Side-chain preferences of a nanobody modelled against a DUF7644 domain-containing protein

A lysine on a helix of the target, a DUF7644 domain-containing protein, shows the mixed chemistry of this site: it takes part in a salt bridge, a hydrogen bond and nonpolar packing with the starting nanobody. All structures and outcomes here are computed rather than measured, with the effect of each edit inferred from a predicted interface.

Target sequence: MNKFKKWFNKKILGNINSVYKVTYKYTTQSGREEDLVIRVIESNTVKAKYKADDLVMSKIAYKDNIKFVNIREE

Starting nanobody sequence: QVQLQESGGGLVQAGGSLTLSCAVSGLTFSILAYGWFRQAPGKEREFVAAILTRSGTTYYTDSVKGRFTISRDNAKNTVFLQMNSLKPEDTAVYYCAASDYWIYTSSRLGRGMDYWGQGTQVTVSS

Structure prediction before any mutation:
Amino acid sequence: MNKFKKWFNKKILGNINSVYKVTYKYTTQSGREEDLVIRVIESNTVKAKYKADDLVMSKIAYKDNIKFVNIREE
Amino acid sequence: QVQLQESGGGLVQAGGSLTLSCAVSGLTFSILAYGWFRQAPGKEREFVAAILTRSGTTYYTDSVKGRFTISRDNAKNTVFLQMNSLKPEDTAVYYCAASDYWIYTSSRLGRGMDYWGQGTQVTVSS
């Protein structure tokens, strides 16, 4: 989908889904800091962040040291 | 729901080629990633390859780079794994998988797929 069509569908027609890249930092069991990257499909940044947070809680074992870094629409 | 069914497994000599197919059915509009995983006897299931549905971006585990190619035929809802230059260590049950998300870290490959096929056996003889 080209940039104009994506923009028009999101801003004028509403509720078109996009891919969001959500990045966290976390400390591995060995003590190293790594990026944790989660891609989700959602209609806006707020919903995408909630979905990514839910995935962290349900799928990631060492979640006590996970910190949100950023979220970007792709 | 999404259903996945693998086919194309079999016995092949080392150095040979094999194409695995994964027929995808059900509610696929939300699927962001398809992947292939494999499990050898007595080992944990491991990531082999993935393809993102929106961008077409592909990922491969190091041991298969340059030998395996994941692809899709969107019109037929089919995912493929072309396996070339097969080695005995490629012997495993191969699983097709799908999810509406993609999770990875630099120390661990993509995982956490929600939908899985039944698996197809690939056996590479020396």

The binder's CDR3 loop lies along a target strand, with W102 and Y104 making backbone-to-backbone hydrogen bonds to target R39 and V37, respectively. Binder I103 packs against target I38 and the helical lysine, K59, which also meets binder Y101 and D114. Each round edits the parent sequence, meaning the best design up to that point.

Round 1 makes the CDR3 edit S107→G, at a serine that hydrogen-bonds to target E34 through both backbone and side chain. Predicted affinity falls, and the serine stays. Glycine keeps no steady contact with the target, probably because it lacks the hydroxyl and makes the backbone more flexible.

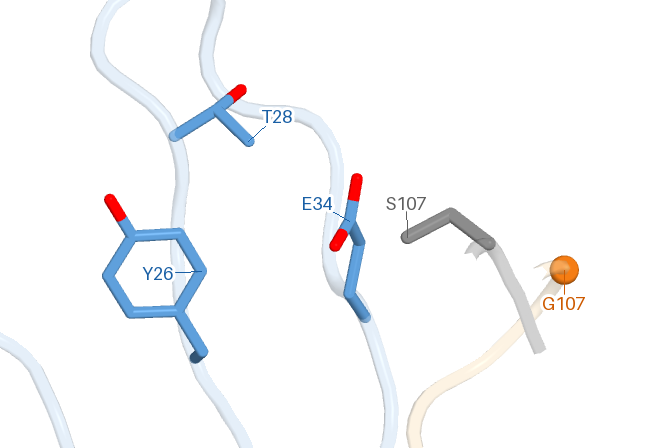
S107→G beside target Y26, T28 and E34, with the old side chain in gray, the new residue in orange and target residues in blue. Only one of the repeated predictions is pictured each time, with dashes for its possible hydrogen bonds; the description keeps to bonds found in a majority of the models.

Round 2 tests R54→W in CDR2, where the arginine rests against target V19. The edit is predicted to weaken binding greatly and is discarded. The variant has no reliable placement on the target, so its contacts cannot be read. A rigid indole may fit poorly where a flexible, charged chain lay.

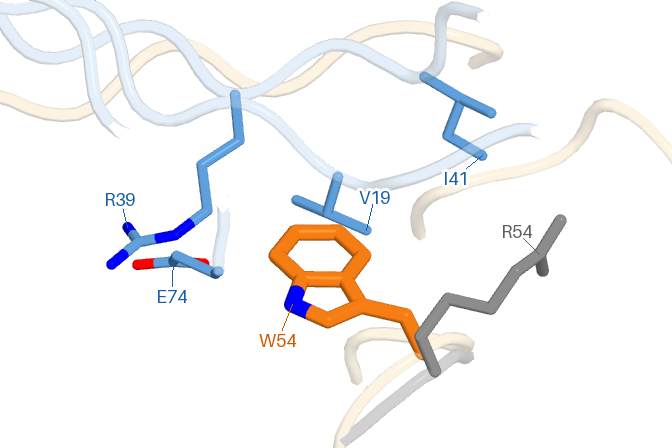
R54→W, with the variant laid onto the parent's pose, near target V19, R39, I41 and E74.

In round 3, S106→R replaces a CDR3 serine that hydrogen-bonds to target E34. Predicted affinity rises, and R106 enters the parent sequence. The arginine bonds to E34 through its backbone. Positive charge may suit the neighbourhood of that acidic residue, although no salt bridge appears.

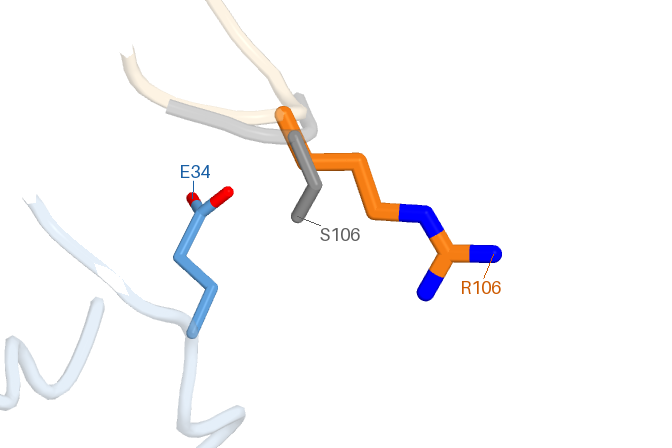
S106→R beside target E34.

Round 4 changes the same position with R106→Y, removing the arginine whose backbone bonds to target E34. The edit is predicted to destabilize the complex severely, so R106 remains. The binder shifts its pose, and the tyrosine only grazes target E34 and D35. A bulky neutral ring seems hard to accommodate in the arrangement that serine and arginine both allow.

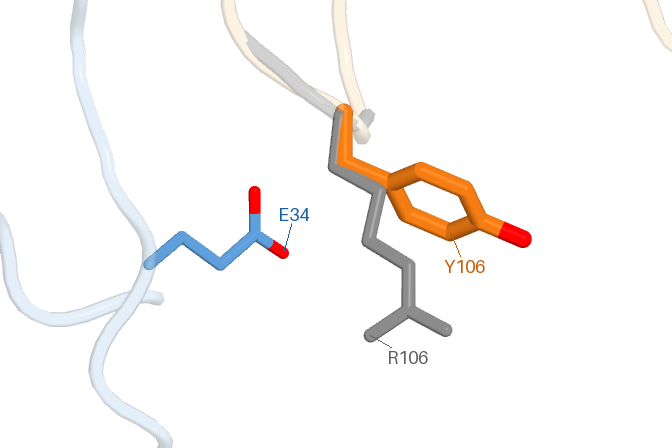
R106→Y beside target E34.

Round 5 combines S107→M and G112→L in CDR3. The serine hydrogen-bonds to target E34, while the glycine only brushes target K59. Predicted affinity is lower, and neither edit is kept. M107 lies against target Y26, and L112 finds no lasting partner. Binder T105 gains a hydrogen bond to the backbone of target D35, and binder L109 meets target I60, but positions 106 and 107 both lose their bonds to E34. That loss may outweigh the gains, though the effects of the two edits cannot be separated.

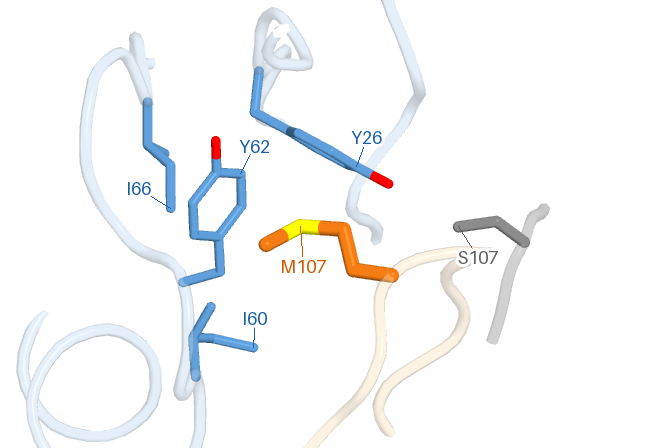
S107→M, with the old binder laid onto the new pose, near target Y26, I60, Y62 and I66.

Round 6 tries S107→R, again replacing the serine bonded to target E34. This is predicted to weaken binding, and the parent sequence stands. R107 forms a salt bridge with E34 but comes close to the like-charged target R32. Binder Y104 gains packing against target V37 and binder R111 bonds to the backbone of target K59, while binder R106 loses its E34 bond. Repulsion may offset the salt bridge, and the glycine, methionine and arginine variants together suggest that a small hydrogen-bond donor fits here.

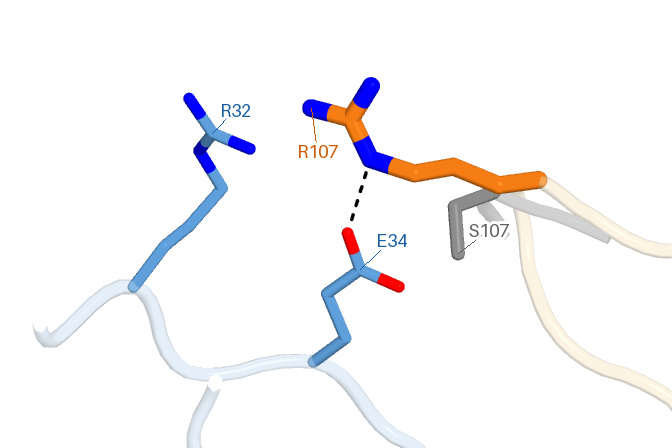
S107→R beside target R32 and E34.

Round 7 makes Y101→I in CDR3, where the tyrosine packs against target L55 and hydrogen-bonds to target K59. Predicted affinity falls sharply, and the edit is dropped. No dependable pose emerges. Isoleucine is shorter and has no hydroxyl, so it probably cannot serve both helix residues as tyrosine does.

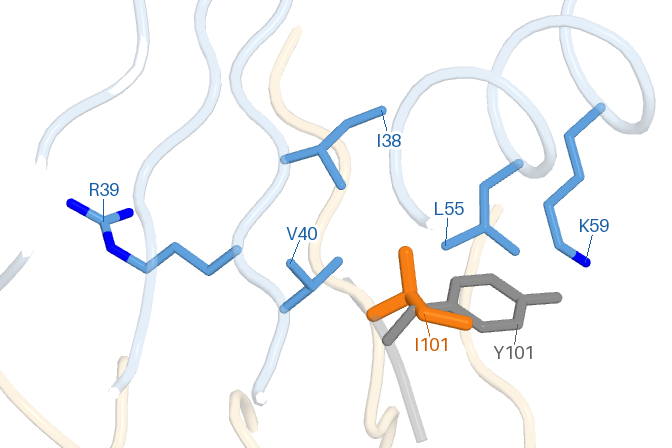
Y101→I among target I38, R39, V40, L55 and K59.

Round 8 pairs L32→S in CDR1 with R106→K in CDR3. The leucine covers target V19, R39, V40 and I41, and the arginine's backbone bonds to target E34. Together the edits are predicted to destabilize the complex greatly, and both are set aside. The binder's position becomes uncertain. Removing a leucine from a largely nonpolar patch is chemically the more drastic change, but neither edit is tested alone.

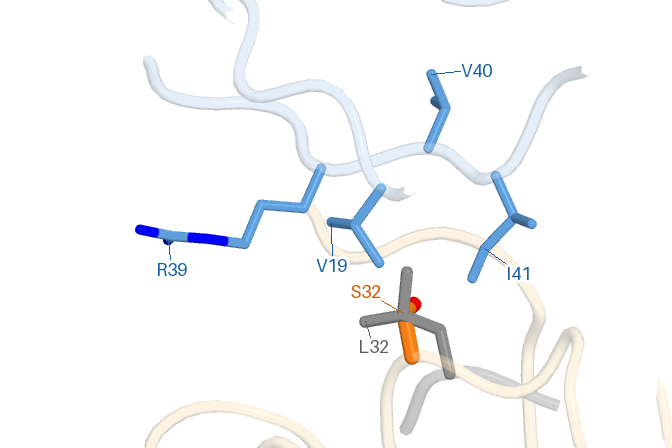
L32→S beside target V19, R39, V40 and I41.

In round 9, Y101→L replaces the tyrosine that contacts target L55 and K59. Predicted affinity is far lower, so Y101 is retained. This variant cannot be placed with confidence. Since leucine fares like isoleucine, the problem is probably the missing ring or hydroxyl more than the branching of the side chain.

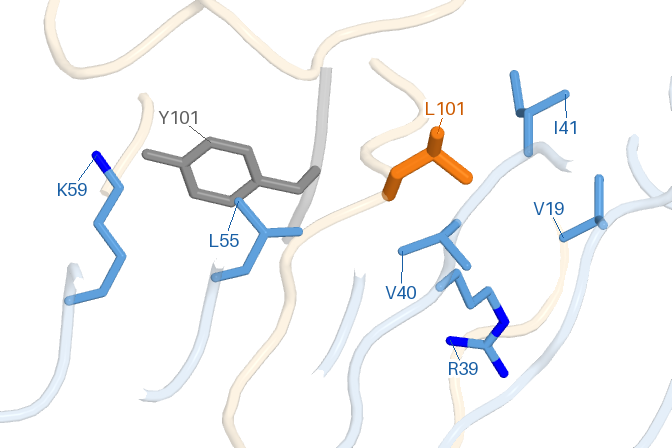
Y101→L among target V19, R39, V40, I41, L55 and K59.

Round 10 tests Y104→E, at a CDR3 residue whose backbone pairs with that of target V37. The edit is predicted to strengthen binding, and E104 joins R106 in the parent sequence. Glutamate preserves the backbone bond, packs against V37 and adds a salt bridge to target R39. Alternate side chains on a strand point the same way, so a residue opposite V37 is well placed to reach R39. The new charge pair is the likely source of the gain.

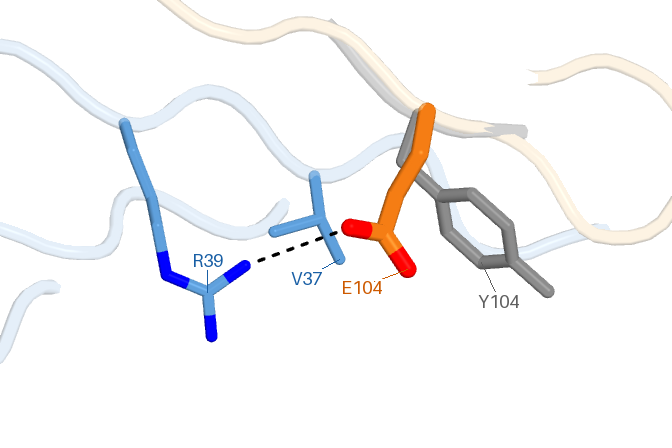
Y104→E beside target V37 and R39.

Round 11 combines R54→M with W102→F. The arginine lies against target V19, and the tryptophan pairs through its backbone with target R39. Predicted affinity falls steeply, and neither edit is carried forward. M54 and F102 both preserve those contacts, while binder R111 loses its packing against target I60. The contacts do little to explain so large a fall, and either edit could be responsible.

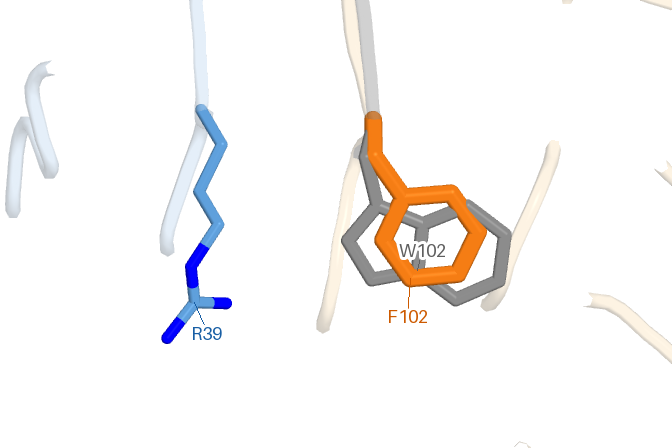
W102→F beside target R39.

Round 12 makes S30→Y in CDR1, where the serine only skims target I41. Predicted affinity is essentially unchanged, and the parent sequence keeps S30. The tyrosine packs against I41, and neighbouring binder F29 gains contact with target N9, L13 and G14. Extra contact at this edge of the site apparently adds little.

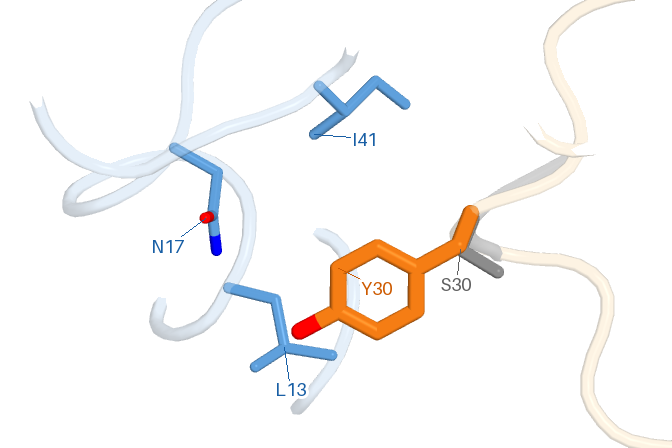
S30→Y, with the old binder laid onto the new pose, near target L13, N17 and I41.

In round 13, R54→G removes the side chain that rests on target V19. The edit is predicted to weaken binding greatly and is not adopted. Glycine makes no persistent contact, and binder R111 again leaves target I60. Tryptophan, glycine and methionine (the last alongside another edit) all accompany large predicted losses, which suggests that arginine's shape or charge matters beyond simple contact with V19.

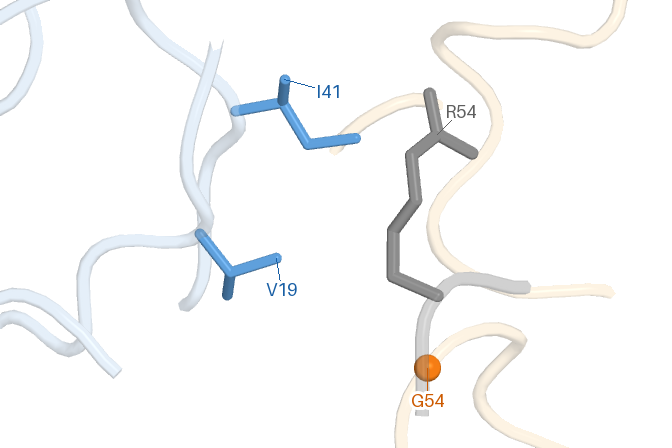
R54→G beside target V19 and I41.

Round 14 pairs D100→E and R111→L in CDR3. The aspartate makes marginal contact with target I41, and the arginine packs against target I60. The pair is predicted to stabilize the complex, and both edits enter the parent sequence. E100 still only brushes I41, and L111 has just a light contact with I60, so the contacts do not explain the gain. Removing a positive charge near target K59 may help, but neither edit can be credited alone.

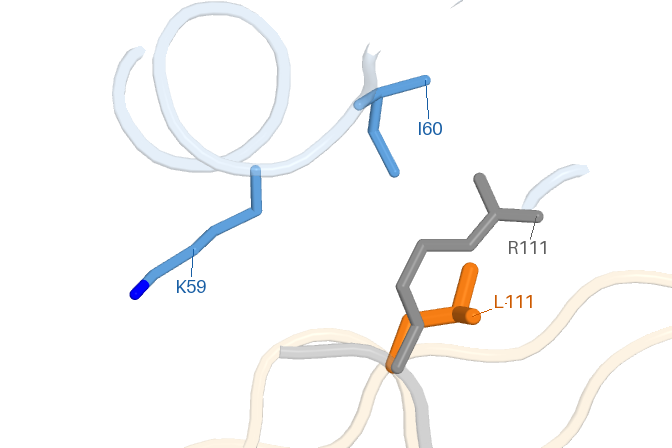
R111→L beside target K59 and I60.

Round 15 tests E104→L. The glutamate pairs with the backbone of target V37, packs against that residue and forms a salt bridge with target R39. Predicted affinity is much lower, so E104 stays. Leucine retains only the backbone bond, and the salt bridge between binder D114 and target K59 also disappears. With glutamate favored over both tyrosine and leucine, negative charge appears to be the useful property here.

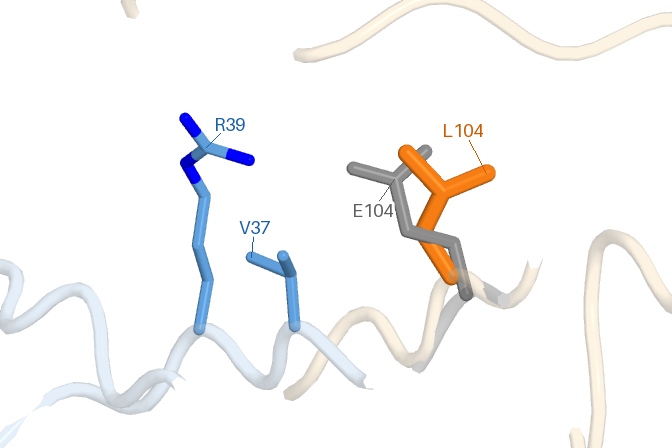
E104→L beside target V37 and R39.

Round 16 makes L52→F in CDR2, at a leucine that scarcely reaches target R39. Predicted binding strength stays about the same, and L52 is retained. Phenylalanine packs against R39. Binder R54 moves from target V19 to I41 and bonds to the backbone of target N17, while binder L32 loses contact with target V40. These gains and losses may roughly cancel.

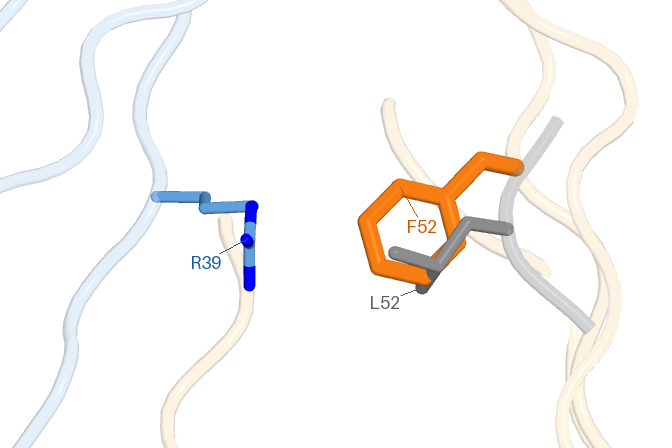
L52→F beside target R39.

Round 17 tries Y101→R, at the tyrosine that lies against target L55 and bonds to target K59. The edit is predicted to destabilize the complex severely, and the parent sequence is unchanged. No trustworthy pose results. A positive charge may be unwelcome beside K59, but the feature shared with the isoleucine and leucine variants is loss of the phenol group, which makes that the simpler explanation.

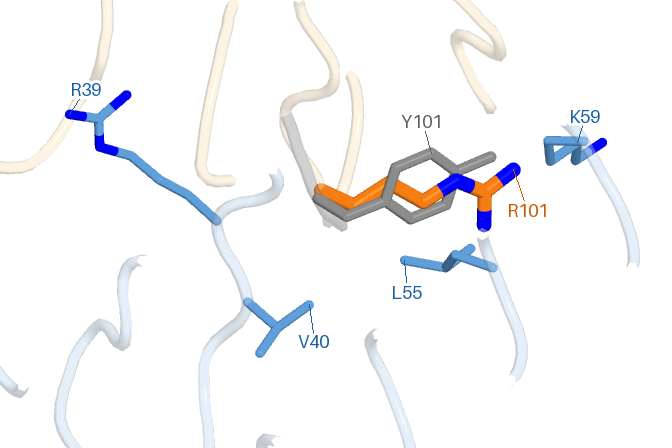
Y101→R among target R39, V40, L55 and K59.

The best design overall comes from round 14 and carries D100→E, Y104→E, S106→R and R111→L. Its predicted affinity is far higher than that of the starting nanobody, and its interface is modelled with confidence.

Final nanobody sequence: QVQLQESGGGLVQAGGSLTLSCAVSGLTFSILAYGWFRQAPGKEREFVAAILTRSGTTYYTDSVKGRFTISRDNAKNTVFLQMNSLKPEDTAVYYCAASEYWIETRSRLGLGMDYWGQGTQVTVSS

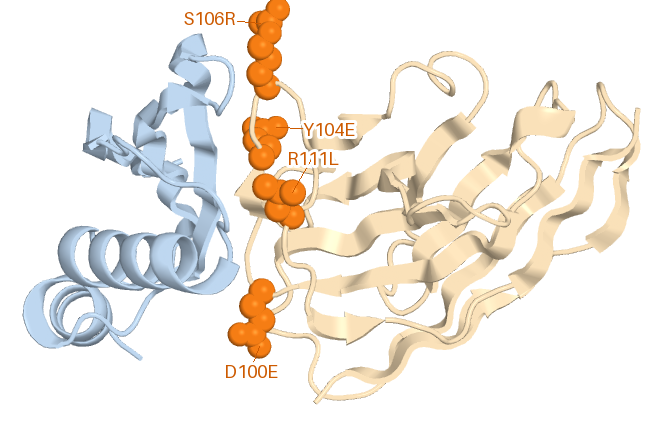
The whole final complex, with the target in pale blue, the binder in pale orange and side chains that differ from the start as orange spheres.

The predictions favor a binder whose CDR3 pairs with the target strand through the backbones of positions 102 and 104, and whose acidic side chains meet the target's basic ones: E104 with R39, and D114 with K59. They favor tyrosine at binder position 101, reaching target L55 and K59, and arginine at 54, beside target V19. Further packing comes from binder L32 on target R39, V40 and I41, binder I103 on target I38 and K59, and binder T105 on target Y26 and L36. Support is weaker for the L32 and W102 side chains, changed only in paired edits, and I103, T105 and D114 are untested.

Near target E34, the predictions prefer serine at binder position 107 and arginine at 106. The reason is uncertain, since the final model shows neither bonded to E34 and places R106 near the like-charged target R32. E100 and L111 are favored as a pair, while aromatic rings at binder positions 30 and 52 bring no clear benefit. The changes to avoid, by these predictions, are an aliphatic or basic residue at 101, tryptophan or glycine at 54, tyrosine at 106 and loss of the negative charge at 104.